# Interface mutations in a nanobody against a BLUF domain protein

The target was a BLUF domain-containing protein from Cytophagia.

Target sequence: MLYELIYRSTAKPGLTEQDLEDILKTARDFNQANNLTGCLLYHGGQFLQLLEGDFQILLDLYDRIKRDSRHREFLLLHMKETDQRVYTDWTMAFKSLDQNQLGKYSSVTEFTELVTNEKESSMSKELFQAISAALVSG

Starting nanobody, numbered sequentially along the chain: EVQLVESGGGVVQPGGSLRLSCAASGFTISDYMMHWYRQAAGIERELIATIIRGGEPFNVDSVKGRFTISRDNSENTMYLQMNSLRAEDTGLYYCARATGPSSRPAYWGQGTLVTVSS

The predicted pose of the binder on its target:
Amino acid sequence: MLYELIYRSTAKPGLTEQDLEDILKTARDFNQANNLTGCLLYHGGQFLQLLEGDFQILLDLYDRIKRDSRHREFLLLHMKETDQRVYTDWTMAFKSLDQNQLGKYSSVTEFTELVTNEKESSMSKELFQAISAALVSG
Amino acid sequence: EVQLVESGGGVVQPGGSLRLSCAASGFTISDYMMHWYRQAAGIERELIATIIRGGEPFNVDSVKGRFTISRDNSENTMYLQMNSLRAEDTGLYYCARATGPSSRPAYWGQGTLVTVSS
């Protein structure tokens, strides 16, 4: 049964490029081993991530991510069953977005605007869908 | 030794409610992910709800809004509140404890039977 999970968090102060590369390597290795796909976004010191895969494996990863000291202020935006993956070919896509780039995909100006309710969960999903479409078309 | 004992099953009419309990012994319930599974006749057990170590509950979509998993750490007991019951909810309900750092089930109770019929 295929599920999608979206969350946001605040990167720790002083997060380095090496920290980001380590996060991505760990995520890609885990996702490949467990048939997970997704996308990690970074904007203004905030993370926003979509993960797709098996319900139980997503919960395992969610618990690990929530305990990771490289971020704080974790907020789950949604976890829902879905019919198909948005990021089928990506064990973990990554984009670091400035304000202009984020504005091309969404009316959201900061990830901290996203809260746990149906409207804001839809906004985050639409953002990931727009980014996925851009990755395919180039 | 790890033991999980389910109780609270019974016969209920469609639209009714039941509360299942899972009394745990031999471990601290908040140290593990805990699950409810159900099994209808002739079908494999299906996961229906999970409570993670931090206490956050998760339901599969088919029971979302009707079932609520919770726990009482002081009584070392997990619960499943089932509302708006339907005939398709009939089955044997199991609690399960995860292996530790993962959600994979390692220990099971004997099950408690829920029958939804008029």

All structures and binding effects described here were computed, and confirming them would take experiments.

## Trial 1: Met33 to Tyr

Mutating Met33 to Tyr in the nanobody's CDR1 was computed to be unfavorable. Methionine had rested against target Asp63, whereas the tyrosine variant could not be placed reliably, perhaps because a rigid ring fitted this space poorly. The starting sequence remained the template, the best design so far and the basis for the next trial.

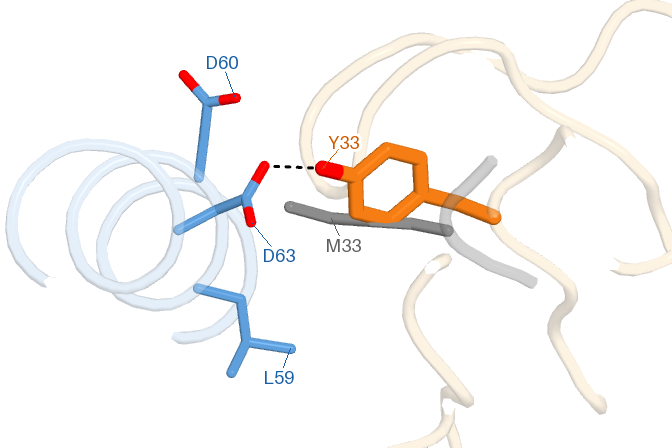
Met33 to Tyr beside target Leu59, Asp60 and Asp63, with the old side chain in gray, the new one in orange and target residues in blue. Dashes in these pictures mark polar contacts in a single prediction; the description keeps to bonds found in a majority of the models.

## Trial 2: Ile52 to Leu

Ile52 to Leu, in CDR2, was computed to be favorable and entered the template. Isoleucine had packed against target Tyr62, while leucine lightly touched Leu59, Tyr62 and Asp63. Moving the branch point away from the backbone may have eased the fit of this hydrophobic side chain, although such faint contacts did not themselves explain the gain.

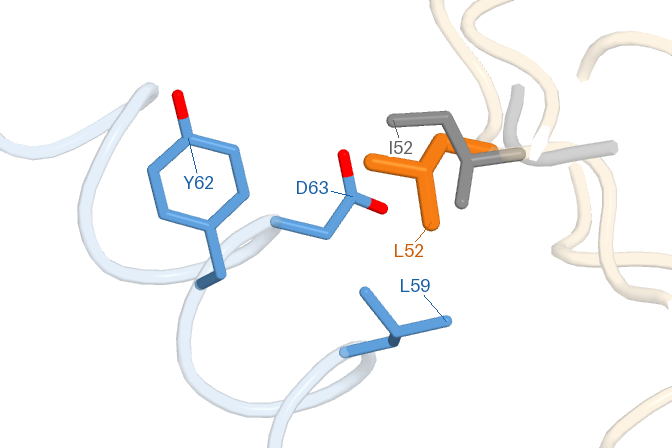
Ile52 to Leu beside target Leu59, Tyr62 and Asp63.

## Trial 3: Thr50 to Ile

The computed effect of Thr50 to Ile in CDR2 was essentially neutral. Threonine had contacted target Leu59; isoleucine also reached Phe55 and Gln56, and nanobody Leu52 settled against target Leu59. A nonpolar side chain seemed suited to this largely hydrophobic patch, but the broader contact brought no clear advantage, and the template kept Thr50.

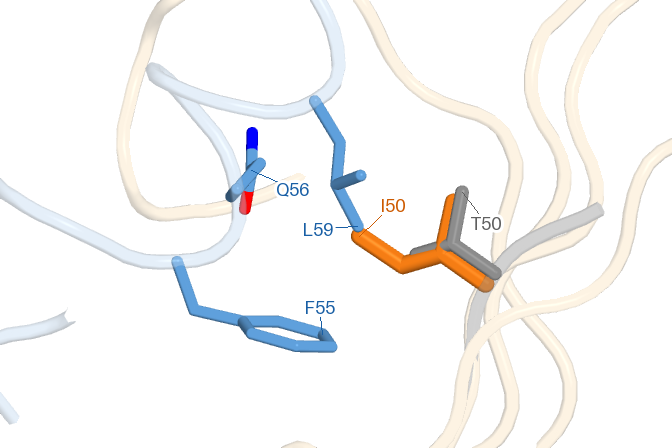
Thr50 to Ile beside target Phe55, Gln56 and Leu59.

## Trial 4: Leu52 to Tyr, Arg53 to Asp and Ser103 to Asn

Together, Leu52 to Tyr, Arg53 to Asp and Ser103 to Asn were computed to be strongly unfavorable. In the template, Leu52 lay near target Tyr62, Arg53 formed a salt bridge with target Asp63, and the backbone of CDR3 Ser103 hydrogen-bonded to target Gln56. The variant gave no dependable complex. Charge reversal near Asp63 was a plausible cause, but was not tested alone.

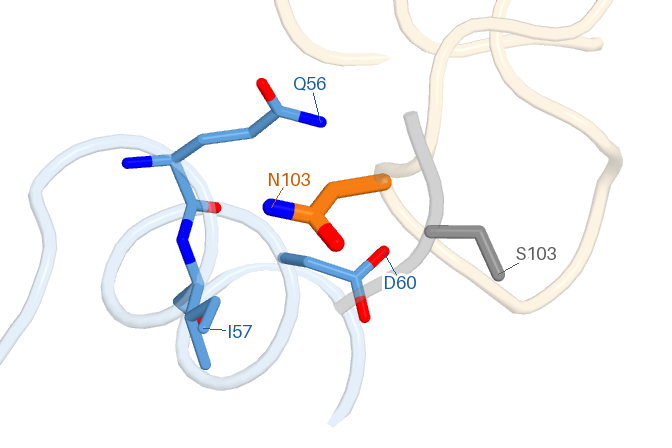
Ser103 to Asn, overlaid on the template's pose, with target Gln56, Ile57 and Asp60.

## Trial 5: His35 to Leu, Leu52 to Trp and Asn59 to Tyr

A strongly unfavorable effect was computed for His35 to Leu, Leu52 to Trp and Asn59 to Tyr. The original residues had only grazed the target: His35 at Gln56, Leu52 around Tyr62 and Asn59 at Phe55. Their replacements left the binding orientation unresolved. The added aromatic bulk in CDR2 may have been hard to accommodate, and the template was unchanged.

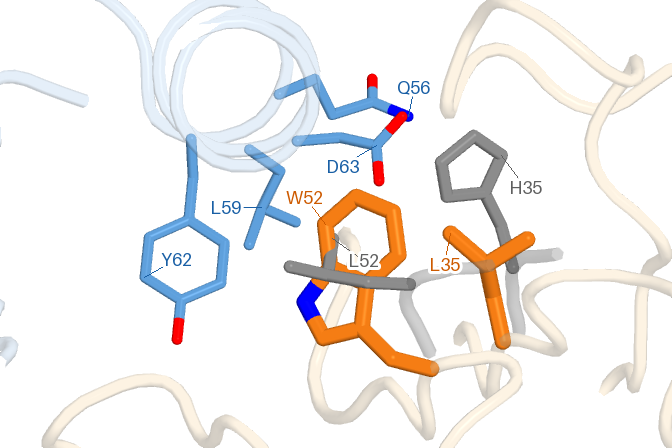
Leu52 to Trp and His35 to Leu beside target Gln56, Leu59, Tyr62 and Asp63.

## Trial 6: Met33 to Ile

Met33 to Ile was computed to be favorable and was carried forward with Leu52. Like methionine in this template, isoleucine lay against target Asp60 and Asp63. Nearby, nanobody Leu52 gained packing with target Leu59, as did Arg53 with target Asp63. A shorter, less flexible side chain may have let CDR2 sit closer to the target helix.

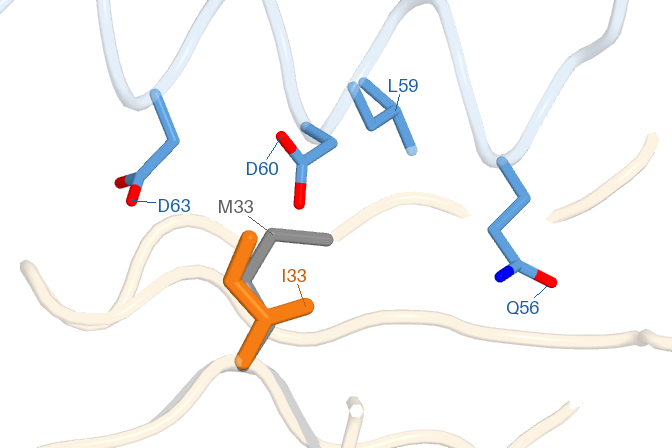
Met33 to Ile beside target Gln56, Leu59, Asp60 and Asp63.

## Trial 7: Asn59 to Tyr

Changing Asn59 to Tyr in CDR2 was computed to be highly unfavorable. Asparagine had brushed target Phe55, and tyrosine made only marginal contact with Phe55 and Tyr3. Meanwhile, nanobody Ile33, Leu52 and Arg53 lost their packing with target Asp60, Leu59 and Asp63, respectively. The ring appeared to disturb the wider interface while adding little of its own, and Asn59 was retained.

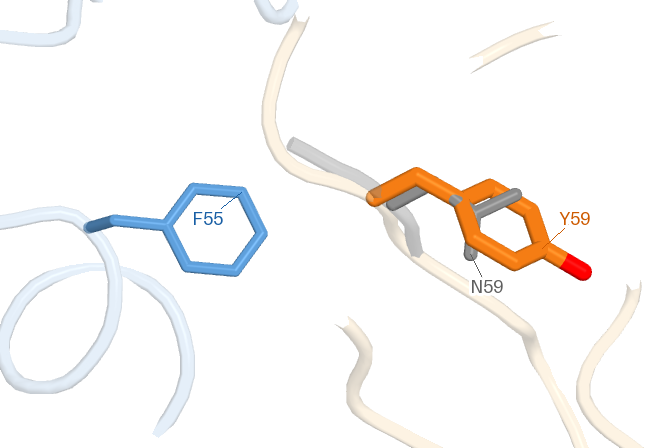
Asn59 to Tyr beside target Phe55.

## Trial 8: Glu56 to Gln, Phe58 to Asp and Ser102 to Phe

The combination of Glu56 to Gln, Phe58 to Asp and Ser102 to Phe was computed to be strongly unfavorable. Glu56 had formed a salt bridge with target Lys66, Phe58 had covered target Leu59, Tyr62, Leu76 and Met79, and Ser102 had skimmed target Asn34 and Ile57. No trustworthy arrangement emerged for the variant. Removing an ion pair and presenting a carboxylate to a hydrophobic patch could both have contributed.

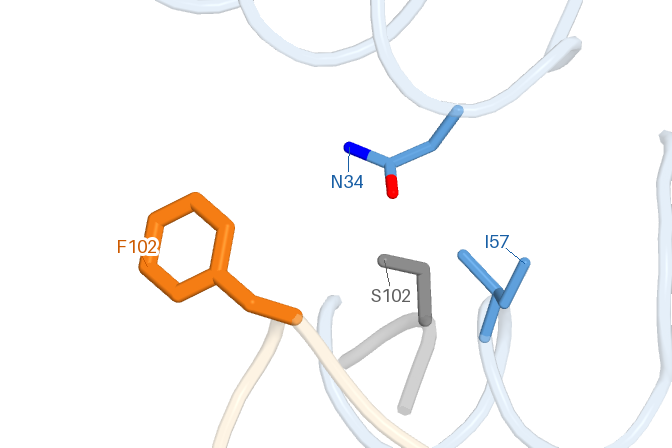
Ser102 to Phe, overlaid on the template's pose, with target Asn34 and Ile57.

## Trial 9: Ile33 to Thr, His35 to Thr and Pro101 to Ser

Ile33 to Thr, His35 to Thr and Pro101 to Ser were jointly computed to be very unfavorable. Ile33 had packed against target Asp60 and Asp63, His35 against Gln56, and CDR3 Pro101 against Phe30 and Asp60. Afterward, both threonines scarcely reached Gln56, and serine only grazed Asp60.

Target Gln56 gained a hydrogen bond with nanobody Thr50 but lost one with Tyr37, and nanobody Arg53 lost its packing with target Asp63 and Arg67. Collectively, the small polar replacements seemed to leave the interface underfilled.

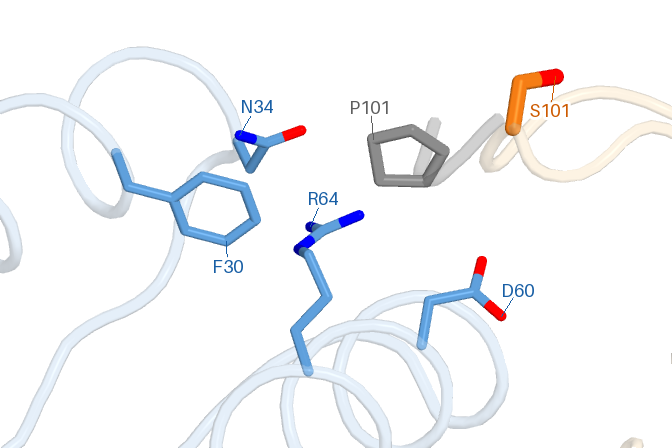
Pro101 to Ser beside target Phe30, Asn34, Asp60 and Arg64.

## Trial 10: Pro101 to Tyr

On its own, Pro101 to Tyr was computed to be unfavorable. Tyrosine preserved the contacts with target Phe30 and Asp60 and added packing and a hydrogen bond with Arg64, so the contacts did not account for the result. Proline, which stayed in the template, restricts the backbone and may have held CDR3 in a useful shape.

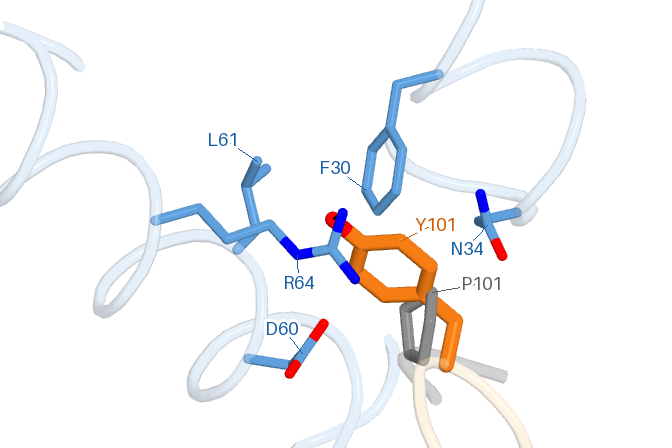
Pro101 to Tyr beside target Phe30, Asn34, Asp60, Leu61 and Arg64.

## Trial 11: Leu52 to Ile, Pro101 to Arg and Ser102 to Leu

The computed outcome of Leu52 to Ile, Pro101 to Arg and Ser102 to Leu was strongly unfavorable. Leu52 had sat against target Leu59, Tyr62 and Asp63, Pro101 against Phe30 and Asp60, and Ser102 loosely by Asn34 and Ile57. The new contacts were uncertain. Isoleucine at 52 and loss of Pro101 had each been less favorable before, and both may have mattered here.

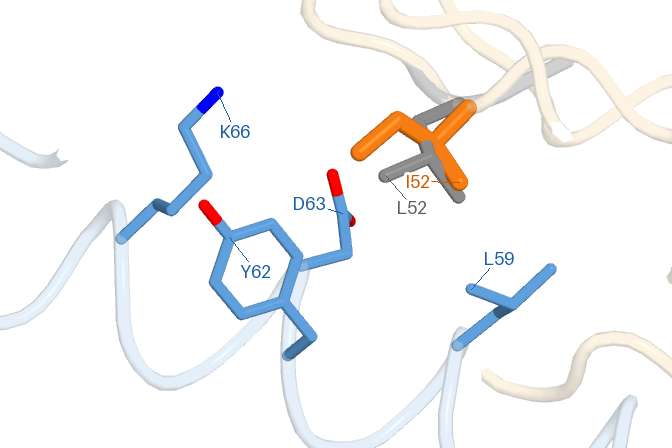
Leu52 to Ile beside target Leu59, Tyr62, Asp63 and Lys66.

## Trial 12: Asn59 to Val

Asn59 to Val was computed to be unfavorable and was not kept. Both residues made only glancing contact with target Phe55. Nanobody Asp61 gained contact with target Lys80, while Arg53 lost its packing with target Asp63. As with tyrosine, the cost appeared indirect, suggesting that asparagine supported the conformation of CDR2.

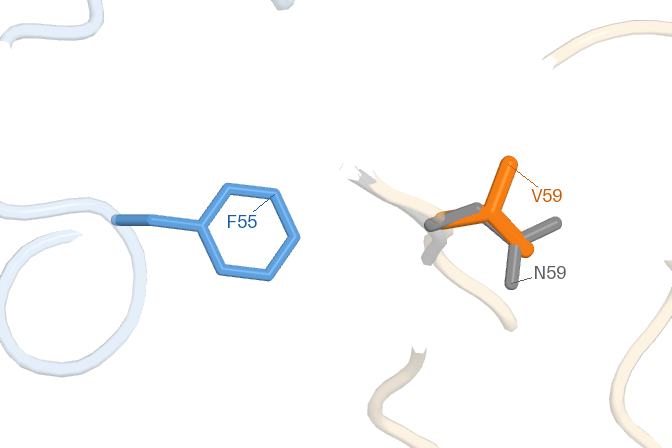
Asn59 to Val beside target Phe55.

## Trial 13: Ile33 to Asn, Leu52 to Lys and Ser102 to Leu

Introducing Ile33 to Asn, Leu52 to Lys and Ser102 to Leu was computed to be highly unfavorable. Ile33 and Leu52 had both packed around target Asp63, with Ser102 at the periphery near target Ile57. The variant could not be positioned with confidence. Although lysine could in principle pair with Asp63, this stretch of helix may have been better served by nonpolar packing.

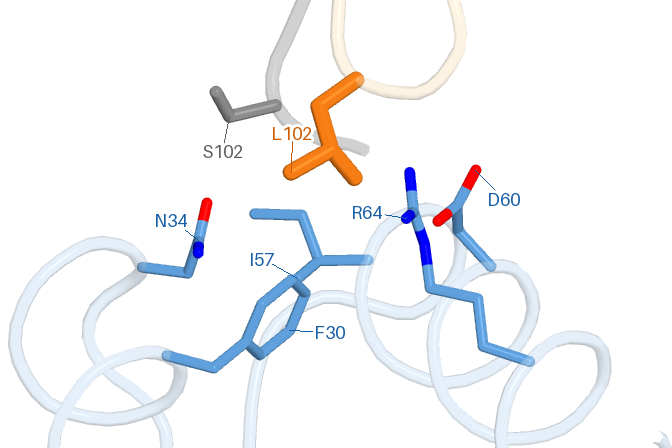
Ser102 to Leu, overlaid on the template's pose, with target Phe30, Asn34, Ile57, Asp60 and Arg64.

## Trial 14: His35 to Lys, Arg53 to Asn and Asn59 to Phe

His35 to Lys, Arg53 to Asn and Asn59 to Phe were computed to be strongly unfavorable as a set. His35 had contacted target Gln56, and Arg53 had paired with target Asp63 while lying against the similarly charged Arg67. No reliable geometry was obtained afterward. Neutral asparagine could not preserve the salt bridge, and a ring at nanobody position 59 had already been costly, so either may have contributed.

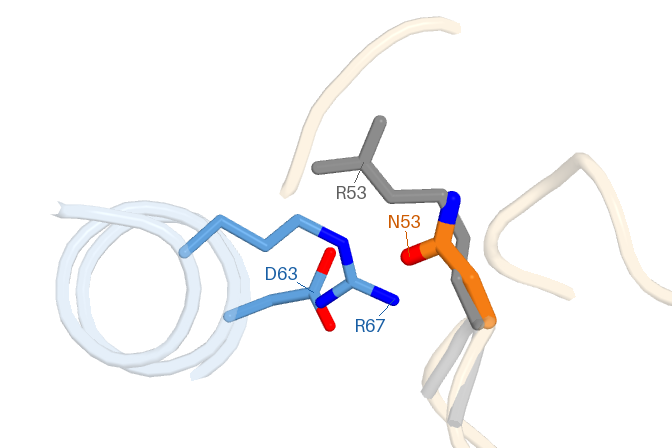
Arg53 to Asn, overlaid on the template's pose, with target Asp63 and Arg67.

## Trial 15: Leu52 to Asn, Phe58 to Leu and Pro101 to Val

For Leu52 to Asn, Phe58 to Leu and Pro101 to Val, the computed effect was very unfavorable. Leu52 and Phe58 had shared target Leu59 and Tyr62, while Pro101 had met target Phe30 and Asp60. The variant's placement was uncertain. Reduced hydrophobic coverage and a looser CDR3 were possible causes that this trial could not separate.

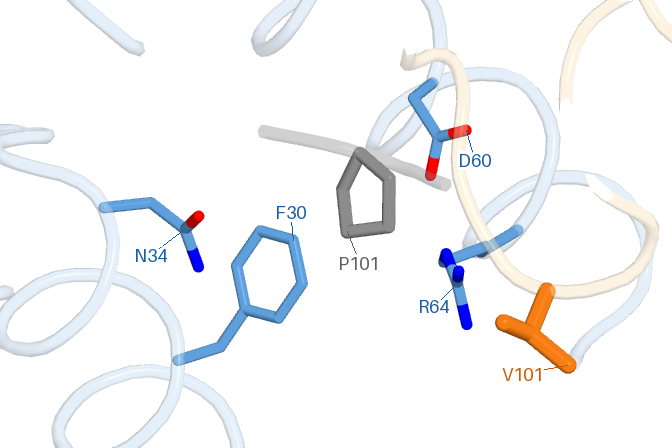
Pro101 to Val, overlaid on the template's pose, with target Phe30, Asn34, Asp60 and Arg64.

## Trial 16: Ile33 to Val, Thr50 to Ile and Ser102 to Gly

Together, Ile33 to Val, Thr50 to Ile and Ser102 to Gly were computed to be favorable, and all entered the template. Val33 kept contact with target Asp63 but not Asp60, Ile50 extended from target Leu59 to Phe55 and Gln56, and Gly102 remained peripheral. Nanobody His35 gained a hydrogen bond to target Asp60, and Pro101 reached target Leu61 and Arg64. In exchange, Phe58 lost its packing with target Tyr62, and Asp61 its hydrogen bond to the backbone of target Glu81.

Smaller residues at 33 and 102 may have allowed the loops to reseat. No single mutation could be credited, and Thr50 to Ile alone had been neutral on an earlier template.

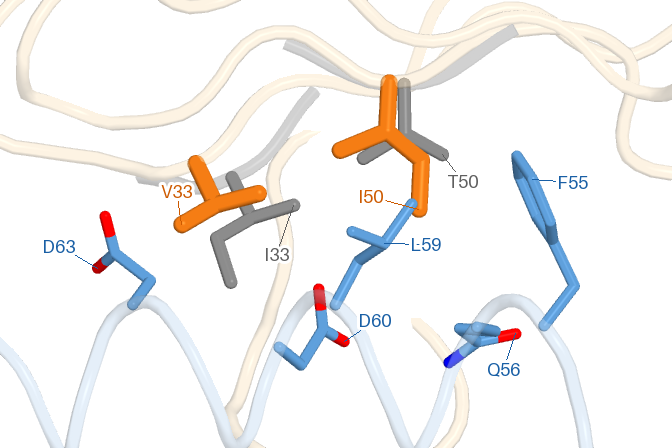
Thr50 to Ile and Ile33 to Val beside target Phe55, Gln56, Leu59, Asp60 and Asp63.

## Trial 17: Phe58 to Gly

Phe58 to Gly was computed to be strongly unfavorable. The ring had spanned target Leu59 on the helix and the strand residues Leu76 and Met79, and without it no well-defined complex was predicted. Phe58 probably served as a hydrophobic anchor, although glycine could also have loosened the backbone.

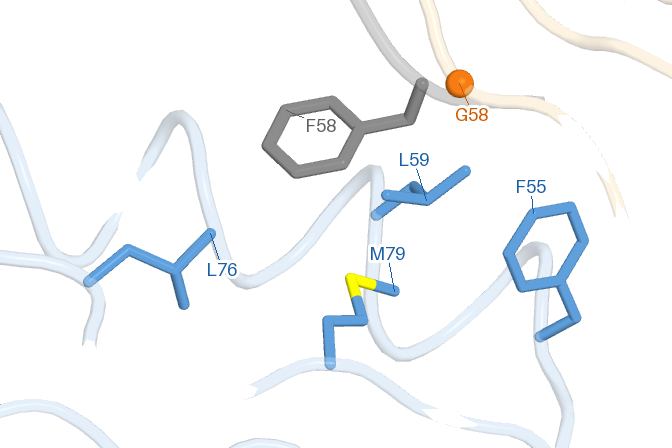
Phe58 to Gly beside target Phe55, Leu59, Leu76 and Met79.

## Trial 18: Leu52 to His, Pro101 to Leu and Pro105 to Thr

Combining Leu52 to His, Pro101 to Leu and Pro105 to Thr was computed to be highly unfavorable. Leu52 had contacted target Leu59, Tyr62 and Asp63, Pro101 had nestled among target Phe30, Asp60, Leu61 and Arg64, and Pro105 had just reached target Gln56. New contacts could not be assigned reliably. Added polarity at 52 and the loss of both prolines' backbone restraint were plausible causes.

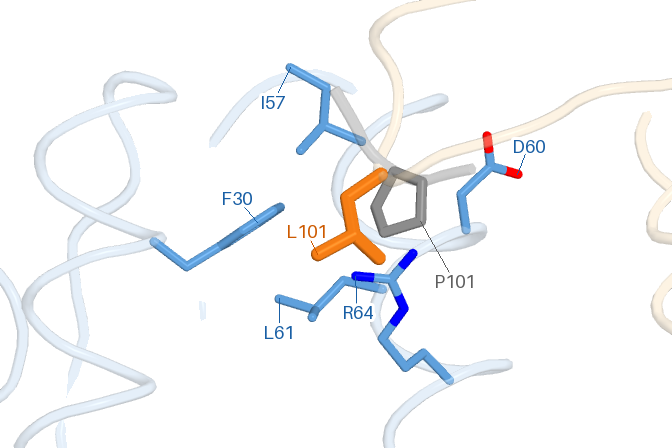
Pro101 to Leu, overlaid on the template's pose, with target Phe30, Ile57, Asp60, Leu61 and Arg64.

## Met33 to Val, Thr50 to Ile, Ile52 to Leu and Ser102 to Gly combined

The best design overall was the trial 16 variant, whose binding was computed to be far more favorable than that of the starting nanobody. Its interface was predicted with confidence.

Final sequence: EVQLVESGGGVVQPGGSLRLSCAASGFTISDYVMHWYRQAAGIERELIAIILRGGEPFNVDSVKGRFTISRDNSENTMYLQMNSLRAEDTGLYYCARATGPGSRPAYWGQGTLVTVSS

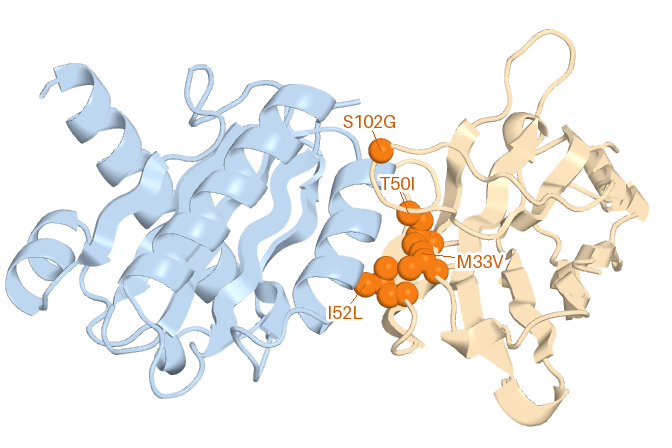
The final complex, with the target in pale blue, the nanobody in pale orange and side chains differing from the start as orange spheres.

The predictions favored aliphatic side chains along the target helix from Phe55 to Asp63: valine or isoleucine at nanobody position 33, leucine at 52, and isoleucine at 50, where threonine also served. They favored an aromatic Phe58 over target Leu59, Leu76 and Met79, and a rigid Pro101 against target Phe30, followed by a small residue. Framework Leu47 and Val60, never varied, covered target Phe55.

Polar contacts surrounded this core. Nanobody Arg53 and Glu56 paired with target Asp63 and Lys66, His35 hydrogen-bonded to target Asp60, and Tyr37 and the Ser103 backbone engaged target Gln56, although none was tested individually.

The predictions disfavored tyrosine at nanobody positions 33 and 101, removal of the Phe58 ring, and replacement of Asn59 despite its slight contact. On the weaker evidence of combined mutations, they also argued against aromatic or polar residues at 52, bulk at 102 and loss of the salt bridges. Overall, they favored a close fit of modestly sized side chains around Phe58 over simply adding contacts.